Interface mutations in an antibody Fv designed against ThiS

The target is the sulfur carrier protein ThiS from a BD1-7 clade bacterium.

Target sequence: MIDVSINDQKRTFDGPLSIEAVLEETGYEARKVAVAINTNFVPRSGYAEAIIKAGDKIDILAAVQGG

Starting Fv, with heavy chain (HC) and light chain (LC) each numbered sequentially: VH: QVQLQQSGGGSVKPGGSLKLSCSASGFKVINSAMSWVRQTPEKRLEWVASMYVDGNIKYPDTVKGRFTISRDTVKNIVYLQMSSLRSEDTAMYYCVRIRRSESYWGQGTTVTVSS VL: DVLLTQTPLSLPVSLGEQASISCRSSQSLVDSGRKNNLEWYLQKPGQSPKLLIYKVSNRASGVPDRFSGSGSGTDFTLKISRVEAEDLGIYYCFQRGYSPWTFGGGTKLEIK

Co-folded model of the target and the binder:
Amino acid sequence: MIDVSINDQKRTFDGPLSIEAVLEETGYEARKVAVAINTNFVPRSGYAEAIIKAGDKIDILAAVQGG
Amino acid sequence: QVQLQQSGGGSVKPGGSLKLSCSASGFKVINSAMSWVRQTPEKRLEWVASMYVDGNIKYPDTVKGRFTISRDTVKNIVYLQMSSLRSEDTAMYYCVRIRRSESYWGQGTTVTVSS
Amino acid sequence: DVLLTQTPLSLPVSLGEQASISCRSSQSLVDSGRKNNLEWYLQKPGQSPKLLIYKVSNRASGVPDRFSGSGSGTDFTLKISRVEAEDLGIYYCFQRGYSPWTFGGGTKLEIK
Repeated sequence: MIDVSINDQKRTFDGPLSIEAVLEETGYEARKVAVAINTNFVPRSGYAEAIIKAGDKIDILAAVQGG
Repeated sequence: QVQLQQSGGGSVKPGGSLKLSCSASGFKVINSAMSWVRQTPEKRLEWVASMYVDGNIKYPDTVKGRFTISRDTVKNIVYLQMSSLRSEDTAMYYCVRIRRSESYWGQGTTVTVSS
Repeated sequence: DVLLTQTPLSLPVSLGEQASISCRSSQSLVDSGRKNNLEWYLQKPGQSPKLLIYKVSNRASGVPDRFSGSGSGTDFTLKISRVEAEDLGIYYCFQRGYSPWTFGGGTKLEIK
């Protein structure tokens, strides 16, 4: 079990997840958000490789990507 | 091991209501996105509801306003409340946990809506 | 909505033959910075659908290597190099990159 915060709310997952997987579990569309882990921006191209760890602070902010 | 055990189906007349249950084991539903998918008699698969970890809910327009997904995080159960049922809602309803490389489906519950 | 069109609708084969199933999407499944979110499922008679392939070409755990997926954008293919009796059933492609999530219409693999 891994405990993190997402937008200042405590969340628990049953194993390590990538940011891509976190977005799927929380219902965010990757193309519509910006993500930071512990204040460090995660580029969209890195979502599949950015693995969350226990104690991480994750910020998911609305962003609109133009066509 | 992840298991999804379903119950609650049956036959109703048009305009009726049913509530489906999906009991989860091997994980906690509060920590996972959960979905419902139905299979029509013609074997078409249709997504009908998702509830996400943060409590966000999505429905396709075909069921929006008539179906409600909910969960009981103490009993570890996901529900699908169906109302204003139509004959086209006749299907096998599956409770589903979709993860990137994994997909877990319940055994299915038959709903029949007919005069 | 994203329409997934599968061909053929029915695919009779002899055991040991190769099978090929096509799935065409009405919209590109590629997005900037993301991979195609195209999956393949097999539903054997009397069973729930089971995941075979995720993200176009990755086999799910326990799926034999005679199953392979390929494609990009709008055109996707599932191939079975040598069909076995346990492979019979209905195959579905599935996308969950766009809401609503949509499935292809199914391809029934059956013995000639």

All structures are computed, and each change in binding reflects how a structure prediction model scores the interface, not a measurement.

The first design, HC Asn56→Phe/HC Lys58→Leu/LC Asp31→Glu, is inferior to the starting Fv by the score. Originally, in CDR-H2, HC Asn56 grazes target Thr26 and HC Lys58 hydrogen-bonds to the backbone of target Gly27, while LC Asp31 in CDR-L1 forms a salt bridge with target Arg31. The mutant cannot be placed reliably on the target, so its contacts are unknown and no single mutation can be blamed.

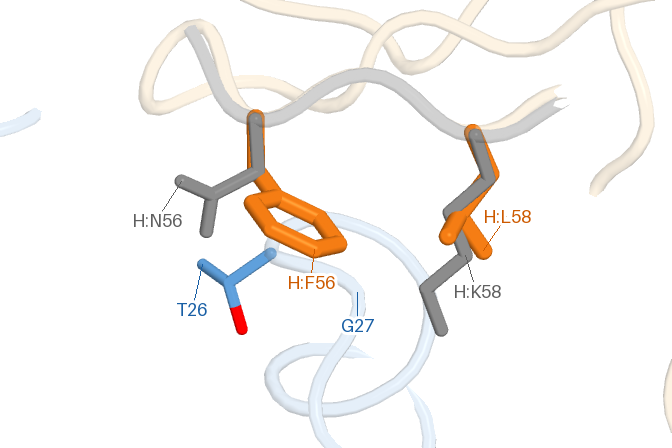
HC Asn56→Phe/HC Lys58→Leu overlaid on the earlier pose near target Thr26 and Gly27, with old side chains gray, new ones orange and target residues blue. In every panel, a dashed line is a polar contact in that particular model; only those that persist from model to model count as bonds in the text.

LC Asp31→Gln/LC Gly33→Trp/LC Arg34→Glu, all in CDR-L1, leaves predicted affinity about where it started. The tryptophan lies against target Ala30, Arg31, Arg44 and Tyr47, but LC Gln31 lacks the salt bridge to target Arg31, and LC Glu34 gives up the contact with target Ala30. These gains and losses may cancel.

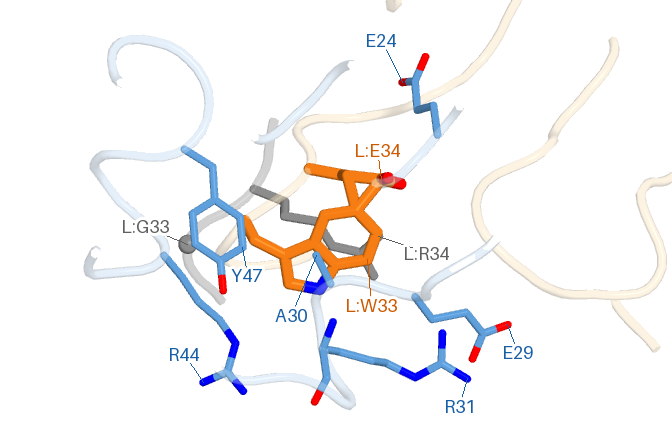
LC Gly33→Trp/LC Arg34→Glu with target Ala30, Arg31, Arg44 and Tyr47.

LC Gly33→Ser alone also scores level with the starting Fv, which remains the best design so far. The glycine only brushes target Ser45, whereas the serine rests on target Arg44. LC Asp31 meanwhile stops packing against target Arg31, possibly offsetting the new contact.

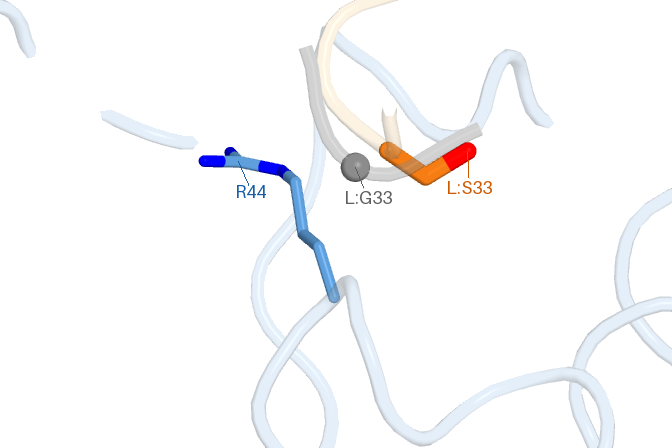
LC Gly33→Ser beside target Arg44.

With HC Asn56→Leu, predicted affinity increases. A marginal contact with target Thr26 gives way to packing against target Gly27, in the loop just after a helix. Glycine leaves its backbone exposed, and a nonpolar side chain plausibly covers that surface better than a polar amide. The mutation is carried forward.

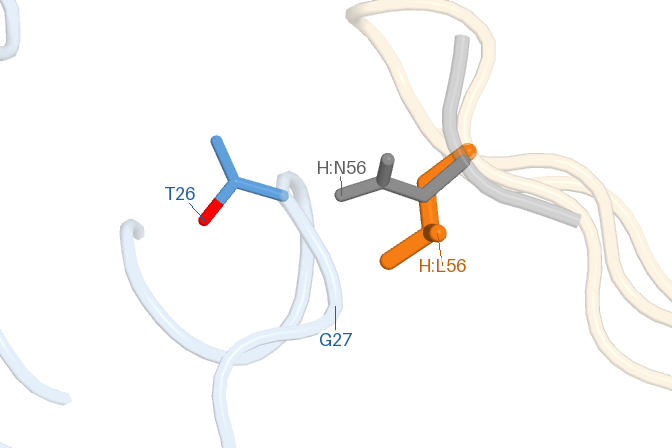
HC Asn56→Leu beside target Thr26 and Gly27.

Adding LC Ser99→Asn in CDR-L3 makes no appreciable difference to the score, and it is not kept. Both small polar residues only skim target Glu29. Elsewhere, HC Arg100 loses its contact with target Ala21 at no evident cost.

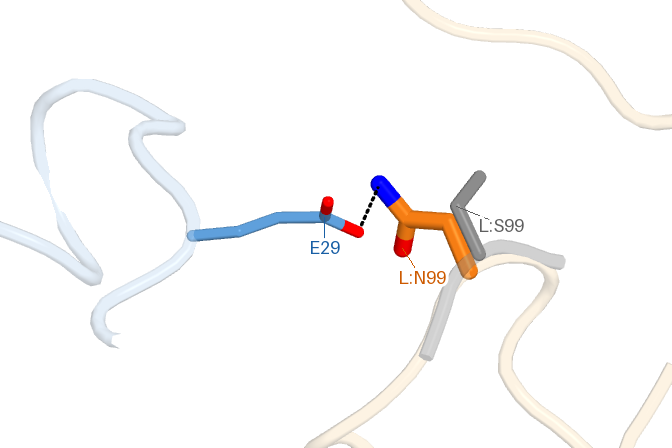
LC Ser99→Asn near target Glu29.

The design with LC Ser32→Leu in CDR-L1 is on a par with the best design so far and is set aside. The serine lies against target Arg44, while the leucine finds no stable partner, and HC Arg100 again leaves target Ala21. Neither lost contact appears essential.

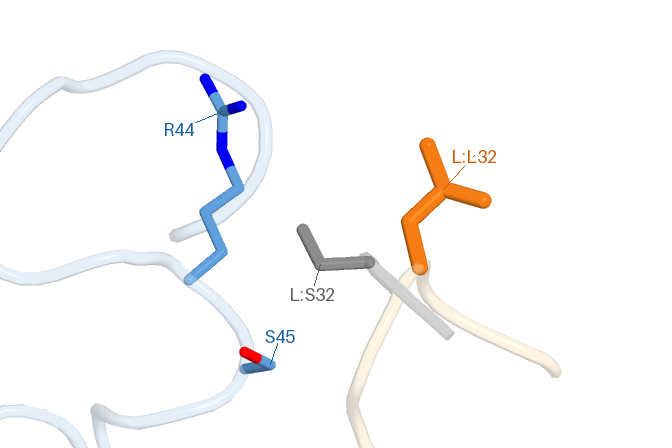
LC Ser32→Leu with target Arg44 and Ser45.

LC Gly97→Leu in CDR-L3 is superior by the score and joins HC Leu56 in the best design so far. Neither glycine nor leucine contacts the target consistently, so direct contacts do not explain the gain. Elsewhere, LC Lys35 acquires a salt bridge with target Glu49, and LC Asp31 comes near the like-charged target Glu20. Replacing a flexible glycine may act indirectly, by adjusting the LC loops.

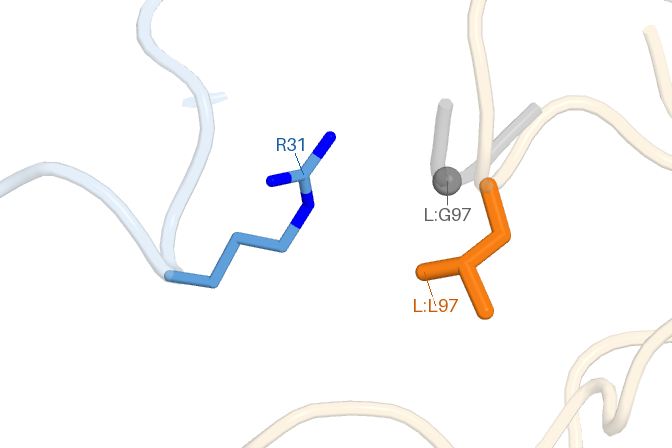
LC Gly97→Leu with target Arg31.

Predicted affinity increases greatly with HC Val53→Ile/HC Asp54→Leu/LC Ser32→Val, and all three mutations are carried forward. In CDR-H2, HC Ile53 keeps the valine's packing and backbone-to-backbone hydrogen bond with target Glu25. It also reaches target Arg11, Phe13 and Thr26, and its backbone hydrogen-bonds to that arginine. HC Leu54 gives up the aspartate's salt bridge with target Arg11 but still lies against it, adding target Ile6, Gln9 and Thr26. LC Val32 settles onto target Ala30 and Arg31, which the serine only grazes.

Nearby in CDR-H1, HC Ile30 gains packing and a backbone hydrogen bond with target Arg11, and HC Asn31 bonds to the backbone of target Thr12. HC Tyr52 loses contact with target Glu24, and HC Arg97 loses its salt bridge to target Asp14. A plausible reading is that aliphatic side chains fill the space between the target's strands and helix, although this design does not separate the three contributions.

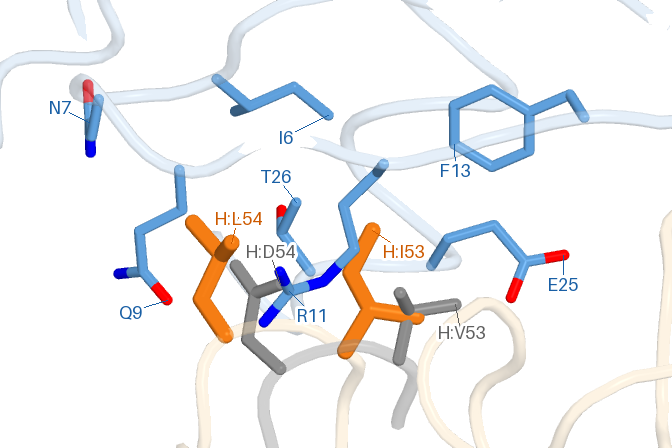
HC Val53→Ile/HC Asp54→Leu among target Ile6, Gln9, Arg11, Phe13, Glu25 and Thr26.

HC Tyr52→Gln in CDR-H2 is far inferior by the score and is discarded. The tyrosine spans target Glu25, Thr26 and Gly27 at the end of the helix. The glutamine retains the latter two and hydrogen-bonds to the backbone of target Glu24, but packing is lost between HC Ile53 and target Arg11, and between LC Tyr98 and target Arg31. A new hydrogen bond apparently cannot replace the broad aromatic ring.

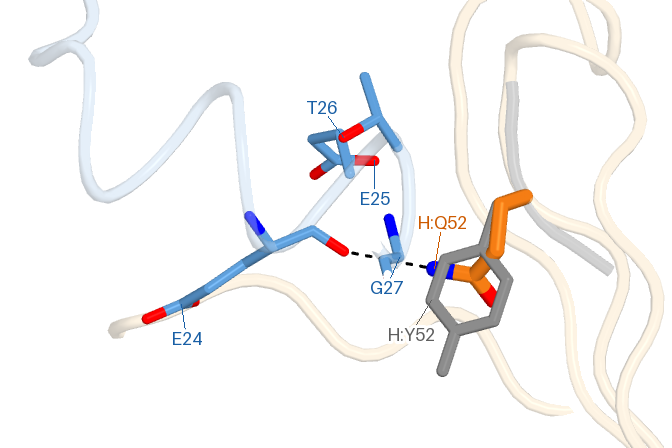
HC Tyr52→Gln with target Glu24, Glu25, Thr26 and Gly27.

For HC Tyr52→Lys/HC Ile53→Tyr/LC Arg96→Gly, predicted affinity decreases sharply, so the best design so far stands. The mutations replace two residues that cover target Glu25 and Thr26 and remove the CDR-L3 arginine that pairs with target Glu24. No trustworthy binding orientation emerges, leaving the new contacts and each mutation's share of the loss unresolved.

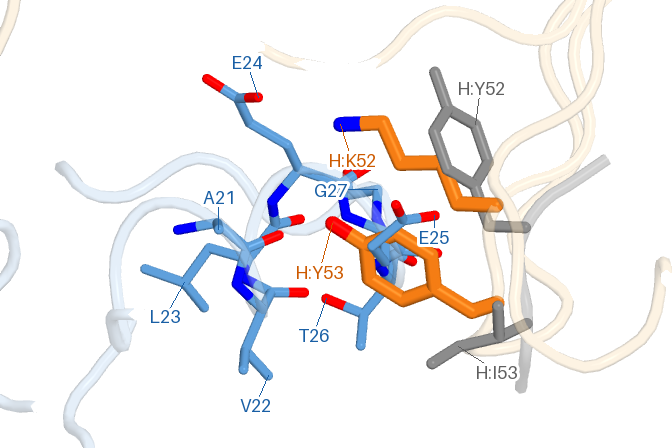
HC Tyr52→Lys/HC Ile53→Tyr superimposed on the earlier pose, with target residues Ala21 through Gly27.

HC Ala33→Leu/HC Tyr52→Gly/HC Arg100→Pro gives a design that is inferior by the score and is not retained. HC Leu33 in CDR-H1 preserves the alanine's packing and backbone hydrogen bond with target Glu25, but HC Gly52 scarcely reaches the surface the tyrosine covers. In CDR-H3, HC Pro100 stays on target Ala21 while losing the arginine's salt bridge to target Glu20 and its contact with target Glu24. New contacts join HC Leu56 to target Tyr28, HC Lys58 to target Glu29 and LC Val32 to target Arg44, without making up the difference. The missing ring probably contributes, though its effect is not isolated here.

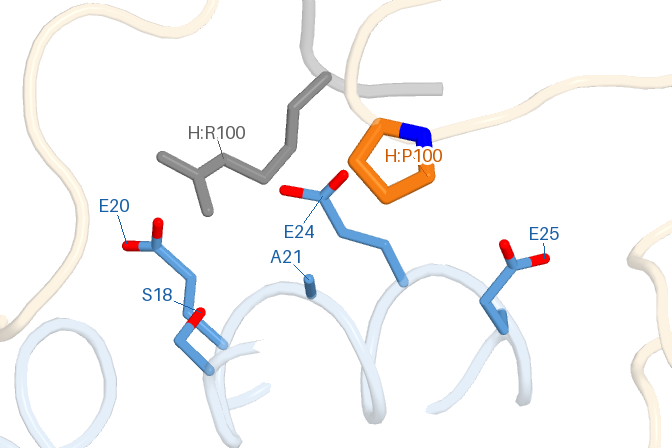
HC Arg100→Pro with target Ser18, Glu20, Ala21, Glu24 and Glu25.

Predicted affinity holds steady with HC Leu56→Ile, and the leucine stays. Packing at this position shifts from target Gly27 to Tyr28, and LC Val32 picks up target Arg44. Either aliphatic isomer seems to suit this target loop.

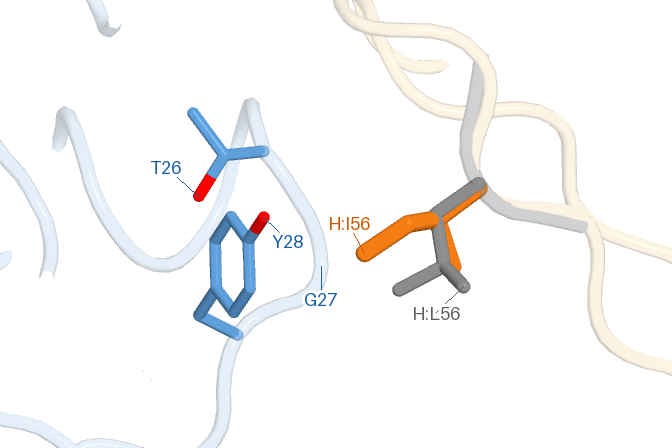
HC Leu56→Ile beside target Thr26, Gly27 and Tyr28.

LC Lys35→Val in CDR-L1 is neutral by the score and is not adopted. By this stage the lysine has only a glancing contact with target Glu49, and the valine has no persistent one. LC Val32 gains target Arg44 while HC Arg100 loses target Ala21. The lysine's charge therefore seems to matter little in this background.

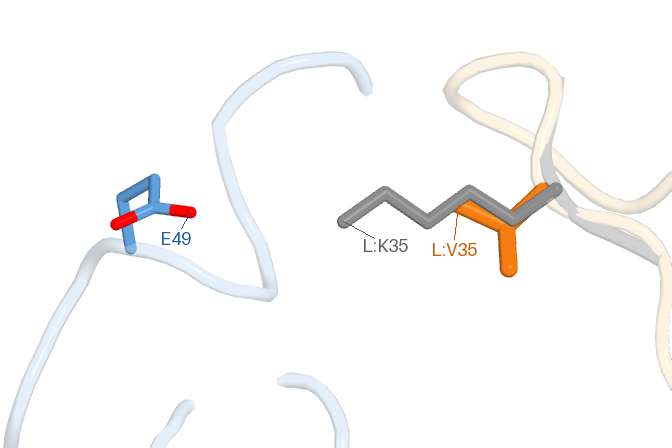
LC Lys35→Val near target Glu49.

HC Tyr52→Leu brings a large decrease in predicted affinity, so the tyrosine remains. The leucine touches the same target residues, Glu25, Thr26 and Gly27, so its partners alone do not explain the drop. As with glutamine, however, HC Ile53 no longer packs against target Arg11, nor LC Tyr98 against target Arg31. The flat ring may seat the target in a way that supports contacts from both chains.

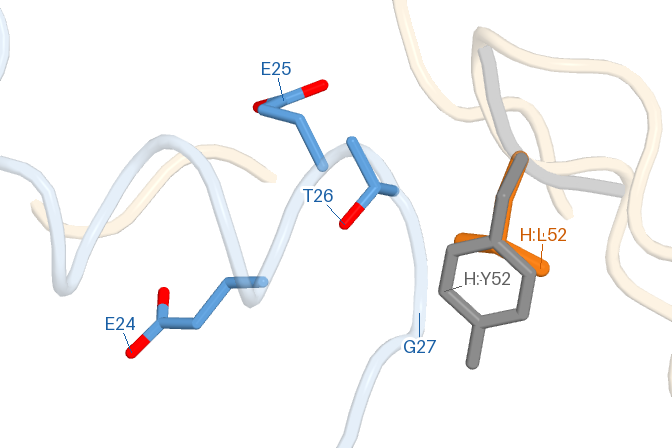
HC Tyr52→Leu with target Glu24, Glu25, Thr26 and Gly27.

The score is essentially unchanged by HC Arg97→Thr in CDR-H3, which is not carried forward. The arginine has already lost its pairing with target Asp14, and the threonine likewise makes no lasting contact. HC Arg99 loses its salt bridge to target Glu25, and HC Ile53 its packing against target Arg11. Losing the latter contact is thus unlikely to account by itself for the results at HC position 52.

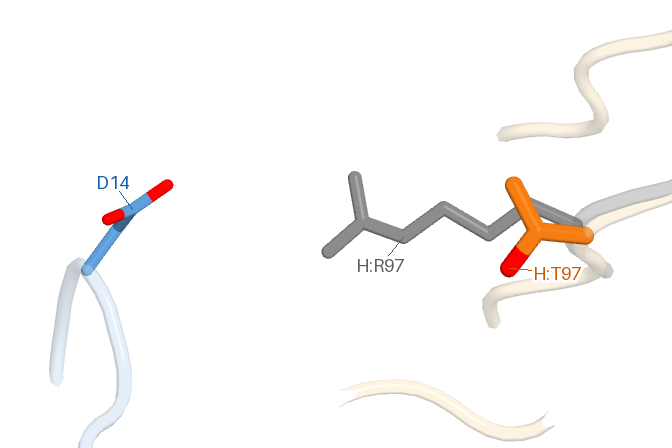
HC Arg97→Thr near target Asp14.

A design carrying HC Arg100→Tyr matches the best design so far by the score and does not replace it. The arginine pairs with target Glu20 and lies along target Ala21 and Glu24, whereas the tyrosine merely brushes Glu24. The salt bridge appears dispensable, perhaps because LC Lys55 in CDR-L2 also pairs with target Glu20.

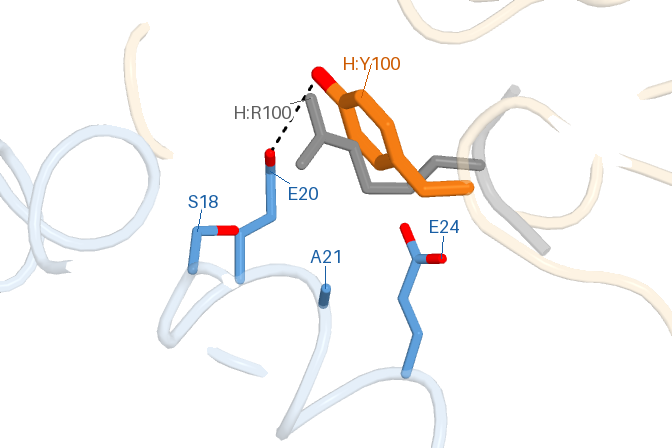
HC Arg100→Tyr with target Ser18, Glu20, Ala21 and Glu24.

HC Glu102→Gly in CDR-H3 has no clear effect on predicted affinity and is left out. Neither residue engages the target steadily, consistent with a position outside the interface.

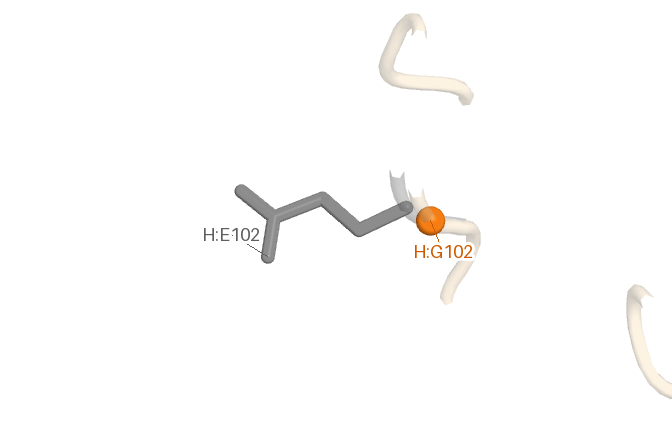
HC Glu102→Gly, with no target residue close enough to be drawn.

HC Ile53→Tyr on its own is far inferior by the score and is rejected. The tyrosine keeps the backbone pairing with target Glu25 and the packing against Glu25 and Phe13. It exchanges target Arg11 and Thr26 for Thr12, whose backbone it hydrogen-bonds. HC Ile30 also loses its packing and hydrogen bond with target Arg11, and HC Asn31 loses its bond to target Thr12. The ring is probably too bulky for this site and displaces CDR-H1 from the target strand.

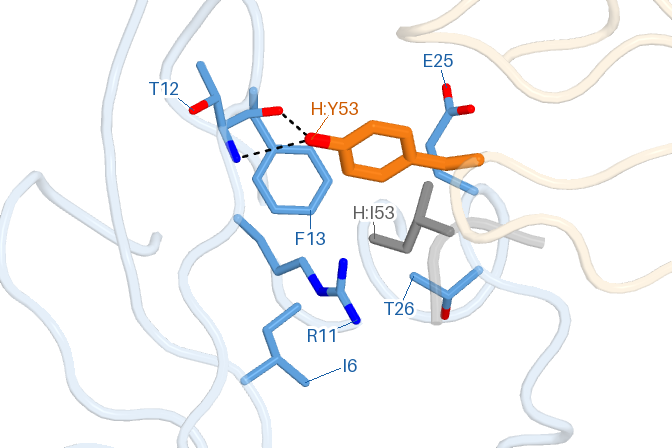
HC Ile53→Tyr among target Ile6, Arg11, Thr12, Phe13, Glu25 and Thr26.

The best design overall carries HC Val53→Ile/HC Asp54→Leu/HC Asn56→Leu/LC Ser32→Val/LC Gly97→Leu. It is far superior to the starting Fv by the score, and its interface is predicted with confidence.

Final sequence: VH: QVQLQQSGGGSVKPGGSLKLSCSASGFKVINSAMSWVRQTPEKRLEWVASMYILGLIKYPDTVKGRFTISRDTVKNIVYLQMSSLRSEDTAMYYCVRIRRSESYWGQGTTVTVSS VL: DVLLTQTPLSLPVSLGEQASISCRSSQSLVDVGRKNNLEWYLQKPGQSPKLLIYKVSNRASGVPDRFSGSGSGTDFTLKISRVEAEDLGIYYCFQRLYSPWTFGGGTKLEIK

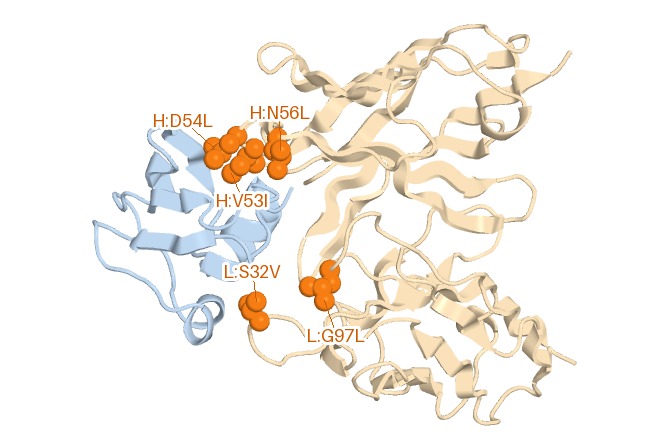
The whole final complex, with the target pale blue, the Fv pale orange and the side chains that differ from the start as orange spheres.

Against this target, the predictions favor a largely nonpolar CDR-H2 covering the helix end at target Glu25 to Gly27 and the adjacent strand residues Ile6, Arg11 and Phe13. They prefer tyrosine at HC position 52 and leucine or isoleucine at HC position 56. Aliphatic residues at HC positions 53 and 54 and LC position 32 are favored as a set, and leucine at LC position 97 helps without a steady target contact. Around this core, the modelled interface has hydrogen bonds from HC Ile30, Asn31, Ala33 and Lys58. Basic residues face the acidic target helix: HC Arg99 pairs with Glu25, LC Arg96 with Glu24, and LC Lys55 and HC Arg100 with Glu20, though not every salt bridge appears necessary.

The predictions disfavor replacing HC Tyr52 with a nonaromatic side chain, whether polar or aliphatic, and placing a bulky tyrosine at HC position 53. The single mutations tried at HC positions 97, 100 and 102 and LC positions 33, 35 and 99 offer no predicted gain. Extra peripheral contacts appear to count for less than a close shape fit in CDR-H2.